Mutating a minibinder against the lysine N-acyltransferase MbtK

The surface that the binder covered on bacterial MbtK had two parts: a strand at the target's N-terminus and, beside it, a helical face bearing both hydrophobic and charged side chains. The 63-residue minibinder paired its fourth strand with the target strand and laid its first helix against the helical face. All structures and binding changes described here were computed, not measured.

Target sequence: MTAIALRRLTRSDLPLLSGWLRLPHVARWWNEDAAPAAVEARYGPSIDGSDPTEVFLILHGGRPVGFLQRYAFGDEPDYRAELEPVVHVSATDHSLDYFVGEPDALRRGVASGAVMLAVADLWREQPEAEHVVVPVHADNLASRRVLERAGFRLVAEGELEPDNPSDDRRHVVFRIDRHATSSTSDRNGRIAL

Starting binder: MYSEEDSERLAEAIRALLGGDPEEQRVVASYRDSEGRRVFDYASGARLIIDRDENEIELSIPD

Computed backbone of the complex, before any changes:
């Protein structure tokens, strides 16, 4: 039995995050300054609650292995505007960004389990949220598989600014709906943690 | 913090996401463990544990 948990991030977790951001498989797609001061500046406001983006540590068997953030598109108006030509989102629609940092936790269903927990917790916490919408670079096959396993479906393709400026602009957009019963094949495929 | 009602809503949301046979989605037990955490057992053998004091939620799925 594999146990996956989400716990709200604290400042004592920031050295782990700084370390993970330097790892090639994280840096490839996350592309953020890993220096301790930069990590504090970026995520400290979310820990304190002055930035509404919610930040979490992913645990596997009680061990910290990754990171997840969750936010409403209403709190990200520039991103929401960029997304509009590709797919319409409401202010109460939410998105997720996530990674598994620890290399030995990769390809164990950890990210999919964390995404499921984040979605279920969102449905509990935000009664008006109807959709979670996640754009992914078209070539990020690992993230696409994570979302498919978590019950998301592909709803759009289009051009967006890539996080890594050396990448092309091709993106795909995944969505999961509140109370939507997906076809049994999507949900019966399995939850691989 | 998770109230009792919040815990039940989370268990229902997880039930909807687990997929599979509706019988496997059924909650077969709910209780507090010796540490005061709220626990939900699903017929599939999955288990949701909610630690209200540490703002942590845990999902275990059988292999």
């Amino acid at each position: 039995m594999t146990a996956i948990a989400l716990r709200r991030l604290t400042r004592s977790d920031l050295p782990l995050l700084s370390g993970w951001l330097r790892l090639p498989h994280v840096a490839r797609w996350w592309n953020e300054d890993a220096a301790p001061a930069a990590v504090e500046a970026r995520y400290g406001p979310s820990i304190d609650g002055s930035d509404p983006t919610e930040v979490f540590l992913i645990l596997h068997g009680g061990r910290p292995v990754g990171f997840l953030q969750r936010y409403a598109f209403g709190d990200e108006p520039d991103y929401r505007a960029e997304l509009e030509p590709v797919v319409h989102v409401s202010a109460t629609d939410h998105s997720l960004d996530y990674f598994v940092g620890e290399p030995d936790a990769l390809r164990r269903g950890v990210a999919s389990g964390a995404v499921m927990l984040a979605v279920a917790d969102l449905w509990r916490e935000q009664p008006e949220a109807e959709h979670v919408v996640v754009p992914v670079h078209a070539d990020n096959l690992a993230s696409r598989r994570v979302l498919e396993r978590a019950g998301f479906r592909l709803v759009a393709e289009g051009e967006l600014e890539p996080d890594n400026p050396s990448d092309d602009r091709r993106h795909v957009v995944f969505r999961i709906d509140r109370h939507a019963t997906s076809s049994t094949s999507d949900r019966n495929g399995r939850i691989a943690l | 913090m998770y109230s009792e009602e919040d815990s039940e809503r989370l268990a229902e949301a997880i039930r909807a996401l687990l997929g599979g046979d509706p019988e496997e989605q059924r909650v077969v037990a709910s209780y507090r463990d010796s540490e005061g955490r709220r626990v939900f057992d699903y017929a599939s053998g999955a288990r949701l544990i909610i630690d209200r004091d540490e703002n942590e939620i845990e999902l275990s799925i059988p292999d």

Each round mutated the incumbent, the best design so far, and was judged against it.

Round 1. The mutation P62->D replaced a loop proline that only grazed target M1. It tended to worsen predicted binding, so the starting design stayed. The aspartate grazed M1 just as lightly, so the contacts did not explain the loss. Proline may have usefully restrained the backbone at the strand's end.

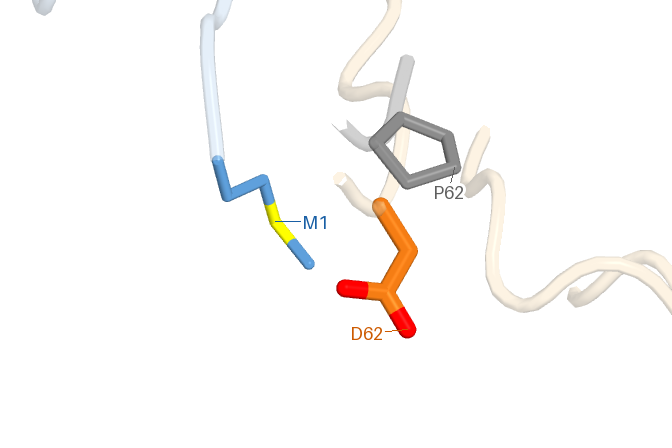
P62->D beside target M1, with the old side chain gray, the new one orange and the target blue. Dashes in these pictures mark polar contacts in a single prediction; the description keeps to bonds found in a majority of the models.

Round 2. E56->V and L59->F changed the binder's pairing strand. E56 lay against target A5 and R7, while L59 hydrogen-bonded backbone to backbone with target I4 and touched target L117. The predicted effect on binding was strongly detrimental, and both were dropped. The variant could not be placed reliably on the target. A phenylalanine ring may have crowded the interface, or a negative charge near R7 may have been missed.

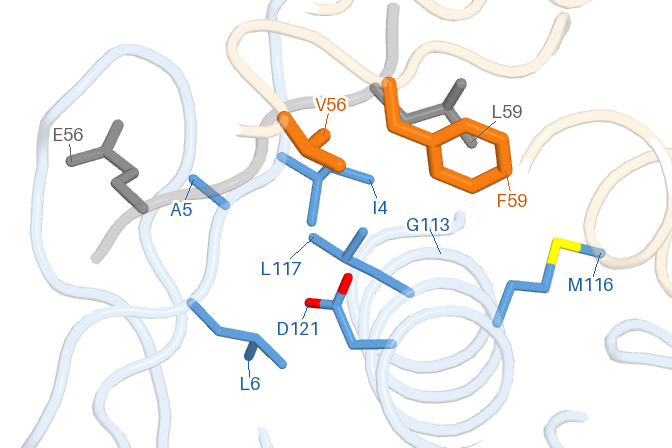
E56->V and L59->F among target residues including I4, A5, M116 and L117.

Round 3. L10->I altered a helix residue touching target A120 and D121, and S60->Q a strand residue touching target M1 and A3. Computationally, this binder bound far more favorably and became the incumbent. I10 now met target R124, while Q60 kept the serine's partners. Binder L18 reached target M116 and binder D63 reached M1, although other contacts went, including a hydrogen bond from binder Y2 to target D121. The binder may have settled into a better overall fit, but neither mutation could be credited alone.

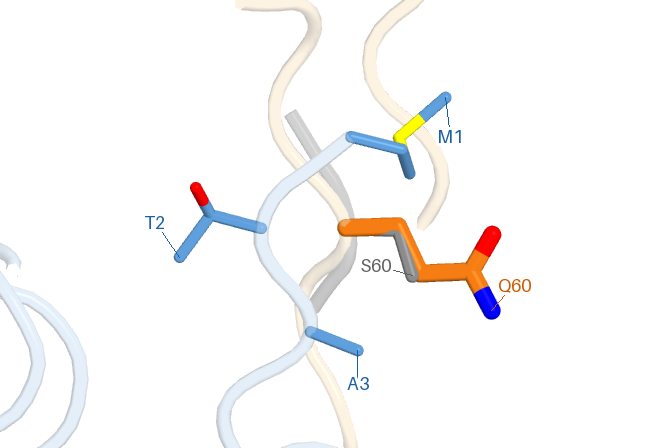
S60->Q beside target M1, T2 and A3.

Round 4. A13->S and L17->F changed the binder helix, where A13 touched target A120 and W123, and L17 touched target M116, V119 and A120. Owing to the pair, the modelled complex weakened greatly, and the incumbent stood. S13 retained only A120, and F17 only M116. Despite some new contacts elsewhere, a polar hydroxyl or a bulky ring probably suited this hydrophobic patch poorly.

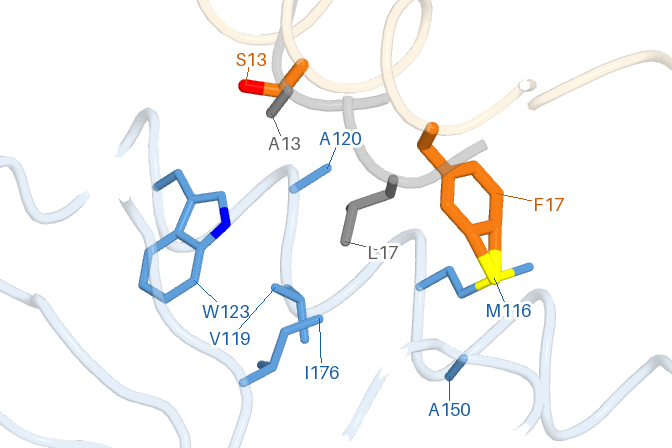
A13->S and L17->F near target M116, V119, A120 and W123.

Round 5. L17->V shortened the side chain facing target M116, V119 and A120, and I61->V shortened a residue whose backbone paired with target T2. Together they tended to worsen predicted binding sharply and were discarded. No dependable bound arrangement emerged. Valine is hydrophobic too, but its reach may have been too short at one or both sites.

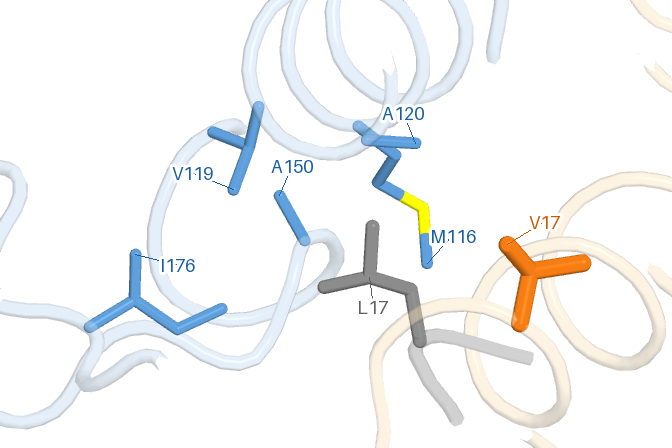
L17->V facing target M116, V119 and A120.

Round 6. R9->Q replaced a helix arginine lying against target R124, and E54->R a loop glutamate that brushed target R7. The effect on computed binding was favorable, and both were carried forward. Q9 still touched R124, R54 had no lasting partner, and binder E58 regained target A3. Removing a positive charge beside R124 plausibly eased repulsion, though that mutation was never tested alone.

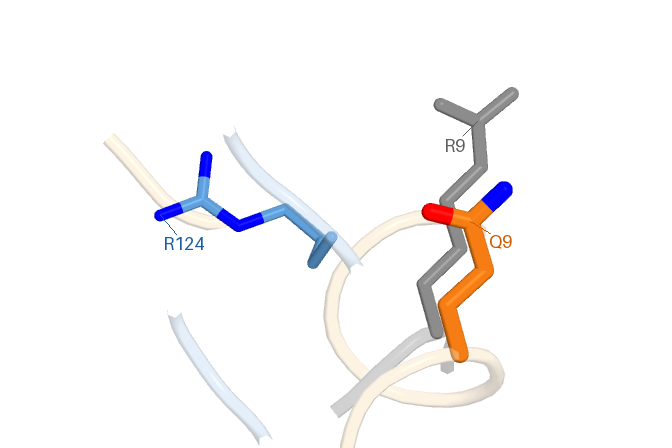
R9->Q beside target R124.

Round 7. E12->S changed a helix residue with no persistent target contact, and L59->F again replaced the leucine that paired with target I4 and touched target L117. Computationally, this binder bound far less favorably than the incumbent, which remained. Its position on the target was uncertain. A second large loss involving F59 suggested that the ring fitted poorly, although each variant had carried another mutation.

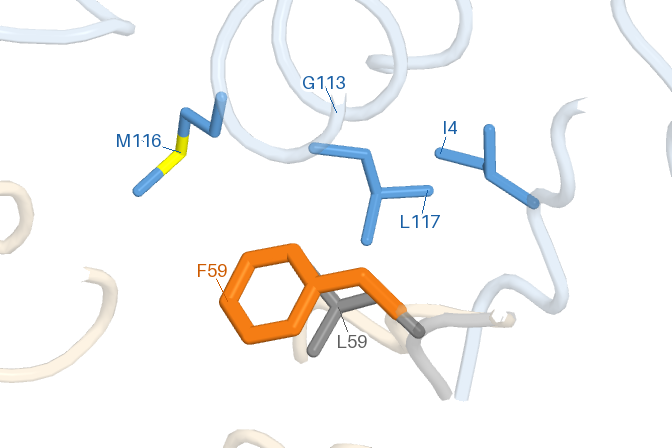
L59->F amid target I4, G113, M116 and L117.

Round 8. E24->M replaced a loop glutamate that had no regular partner on the target. With this mutation, the predicted complex held about as well as before, and the incumbent was kept. The methionine found no partner either, so the change from charged to hydrophobic probably fell outside the interface.

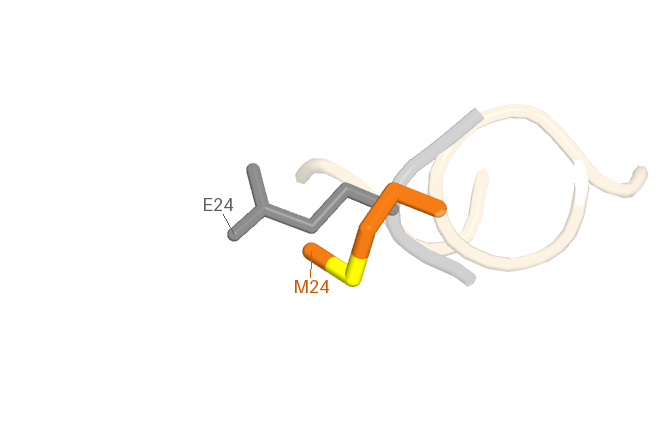
E24->M, with no target residue near enough to draw.

Round 9. A13->L enlarged the helix residue resting on target A120, and G19->M added a side chain at a loop position without stable target contact. The pair tended to worsen predicted binding severely and was set aside. No trustworthy pose was found. Leucine may have been too large for the gap between the helices, or the loop may have needed glycine's flexibility.

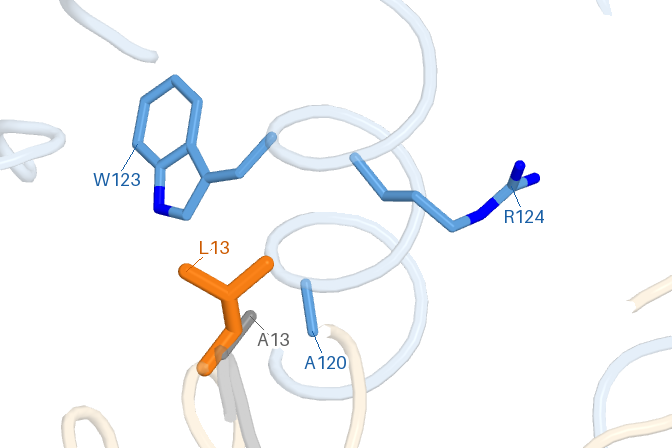
A13->L near target A120, W123 and R124.

Round 10. D21->Y changed a loop residue with no sustained target contact, and Q60->L replaced the glutamine against target M1 and A3. The effect on predicted binding was very detrimental, so neither was kept. Y21 gained no partner, L60 touched the same residues, and binder P62 now rested on M1. These contacts did not account for so large a loss.

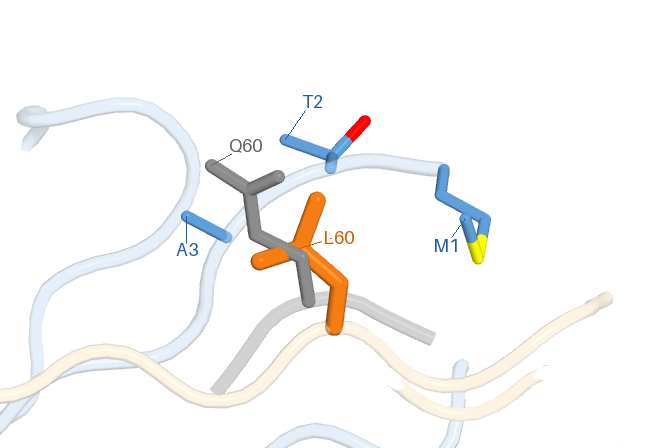
Q60->L alongside target M1, T2 and A3.

Round 11. I57->Y and I61->S altered strand residues whose backbones paired with target L6 and T2, respectively; I57 also touched target L117. Computationally, the variant bound much worse than the incumbent and was rejected. It took up no well-defined position. Strand pairing depends on side-chain fit as well as backbone bonds, and tyrosine's bulk or serine's small, polar side chain may have spoiled that fit.

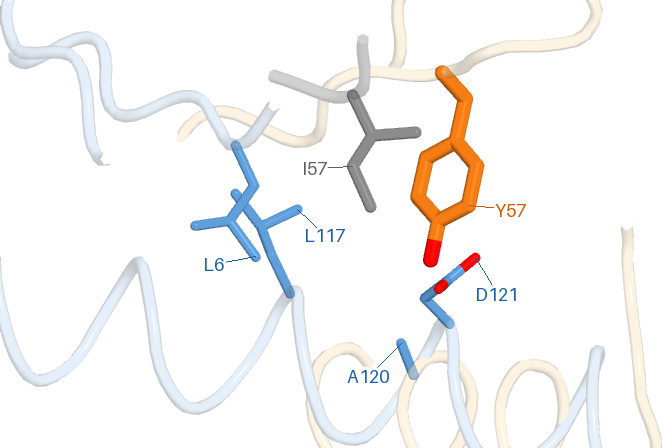
I57->Y, laid onto the earlier design's pose, near target L6, L117, A120 and D121.

Round 12. Y2->V replaced a loop tyrosine that leaned on target R124. Owing to this mutation alone, the modelled complex weakened greatly, and tyrosine was retained. Valine made no consistent target contact. An aromatic ring offers arginine a broad surface to lie against, which the short valine probably could not replace.

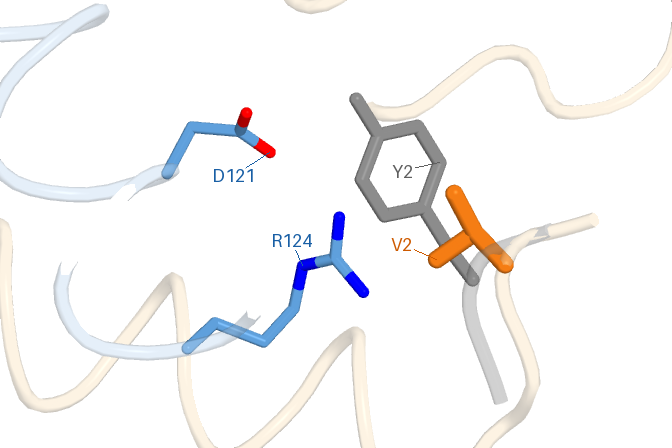
Y2->V near target D121 and R124.

Round 13. A16->P changed a residue late in the binder's first helix that had no steady partner in the incumbent. It tended to improve predicted binding and was adopted. P16 only skimmed target R190, but binder A13 regained target W123 and binder L59 reached target M116, while binder L17 lost target A120. Proline usually disrupts helices, yet near this one's end it may have reshaped the backbone in a way that helped neighboring packing.

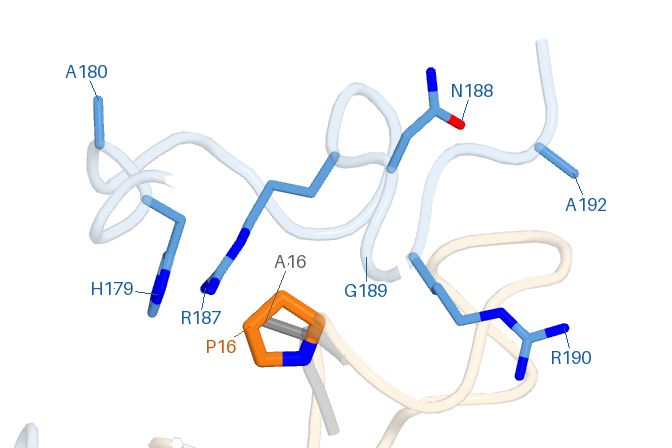
A16->P near target residues including R187, G189 and R190.

Round 14. R15->H changed a helix residue lacking regular target contact, and I61->L changed the residue paired with target T2. The computed effect on binding was heavily detrimental, and the incumbent held. H15 found no partner and L61 kept the backbone bond, but binder L59 lost target M116. Isoleucine's beta-branching favors strands, so leucine may have loosened this one, though H15 could also have contributed.

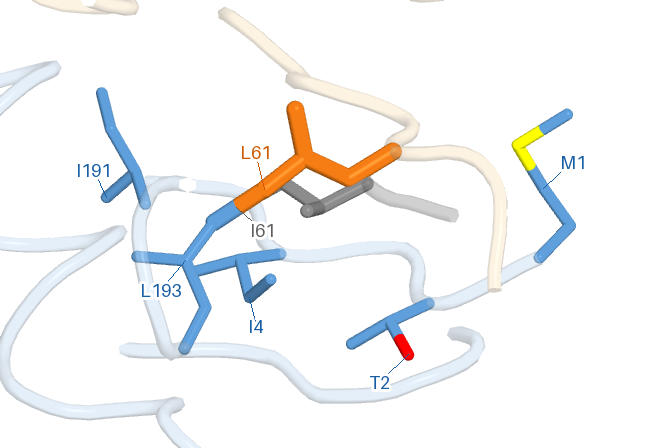
I61->L among target M1, T2, I4, I191 and L193.

Round 15. L18->Y replaced a helix leucine in slight contact with target M116, and Q60->L again changed the glutamine against target M1 and A3. Computationally, this binder compared very unfavorably with the incumbent and was dropped. No reliable bound structure emerged. L60 had now featured in two large losses, hinting that glutamine suited the site better, though neither round isolated it.

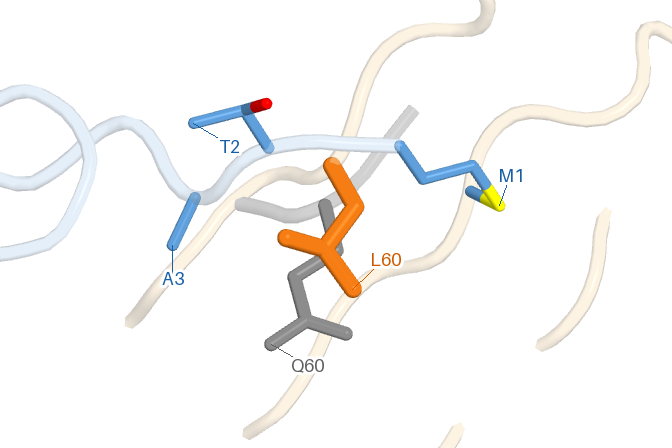
Q60->L next to target M1, T2 and A3.

The best design overall came from round 13 and carried R9->Q, L10->I, A16->P, E54->R and S60->Q. Its interface was modelled with confidence, and it was predicted to bind far better than the starting binder.

Final binder: MYSEEDSEQIAEAIRPLLGGDPEEQRVVASYRDSEGRRVFDYASGARLIIDRDRNEIELQIPD

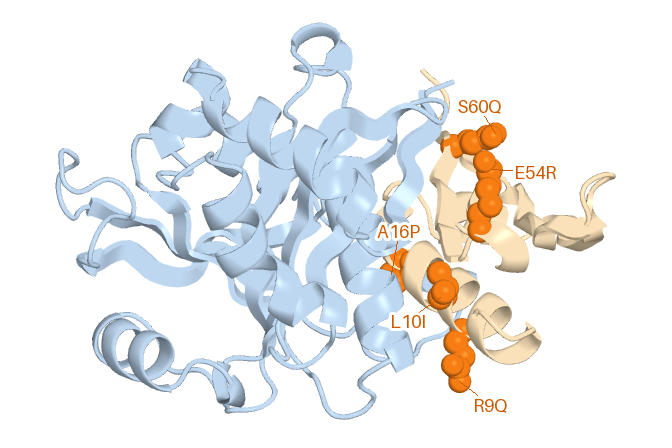
The whole final complex, with the target pale blue, the binder pale orange and the side chains that differ from the start as orange spheres.

On this target, the predictions favored a binder strand whose I57, L59 and I61 paired with the backbone of target L6, I4 and T2, with the aliphatic side chains of I57 and L59 covering the patch at target M116 and L117. Between them, polar E56, E58 and Q60 lay along the target strand. In the binder helix, they favored a small A13 against target A120 and W123, aliphatic I14 and L17 on the hydrophobic face, and proline at position 16. Around target R124, they favored an aromatic binder Y2, with D6 forming a salt bridge and neutral Q9 and hydrophobic I10 alongside.

The predictions argued against valine at binder position 2 and aspartate at 62. Less certainly, because the mutations came in pairs, they disfavored aromatic rings at binder positions 17, 18, 57 and 59, a shorter side chain at 17, a larger or polar one at 13, leucine at 60, and even close substitutes for I61.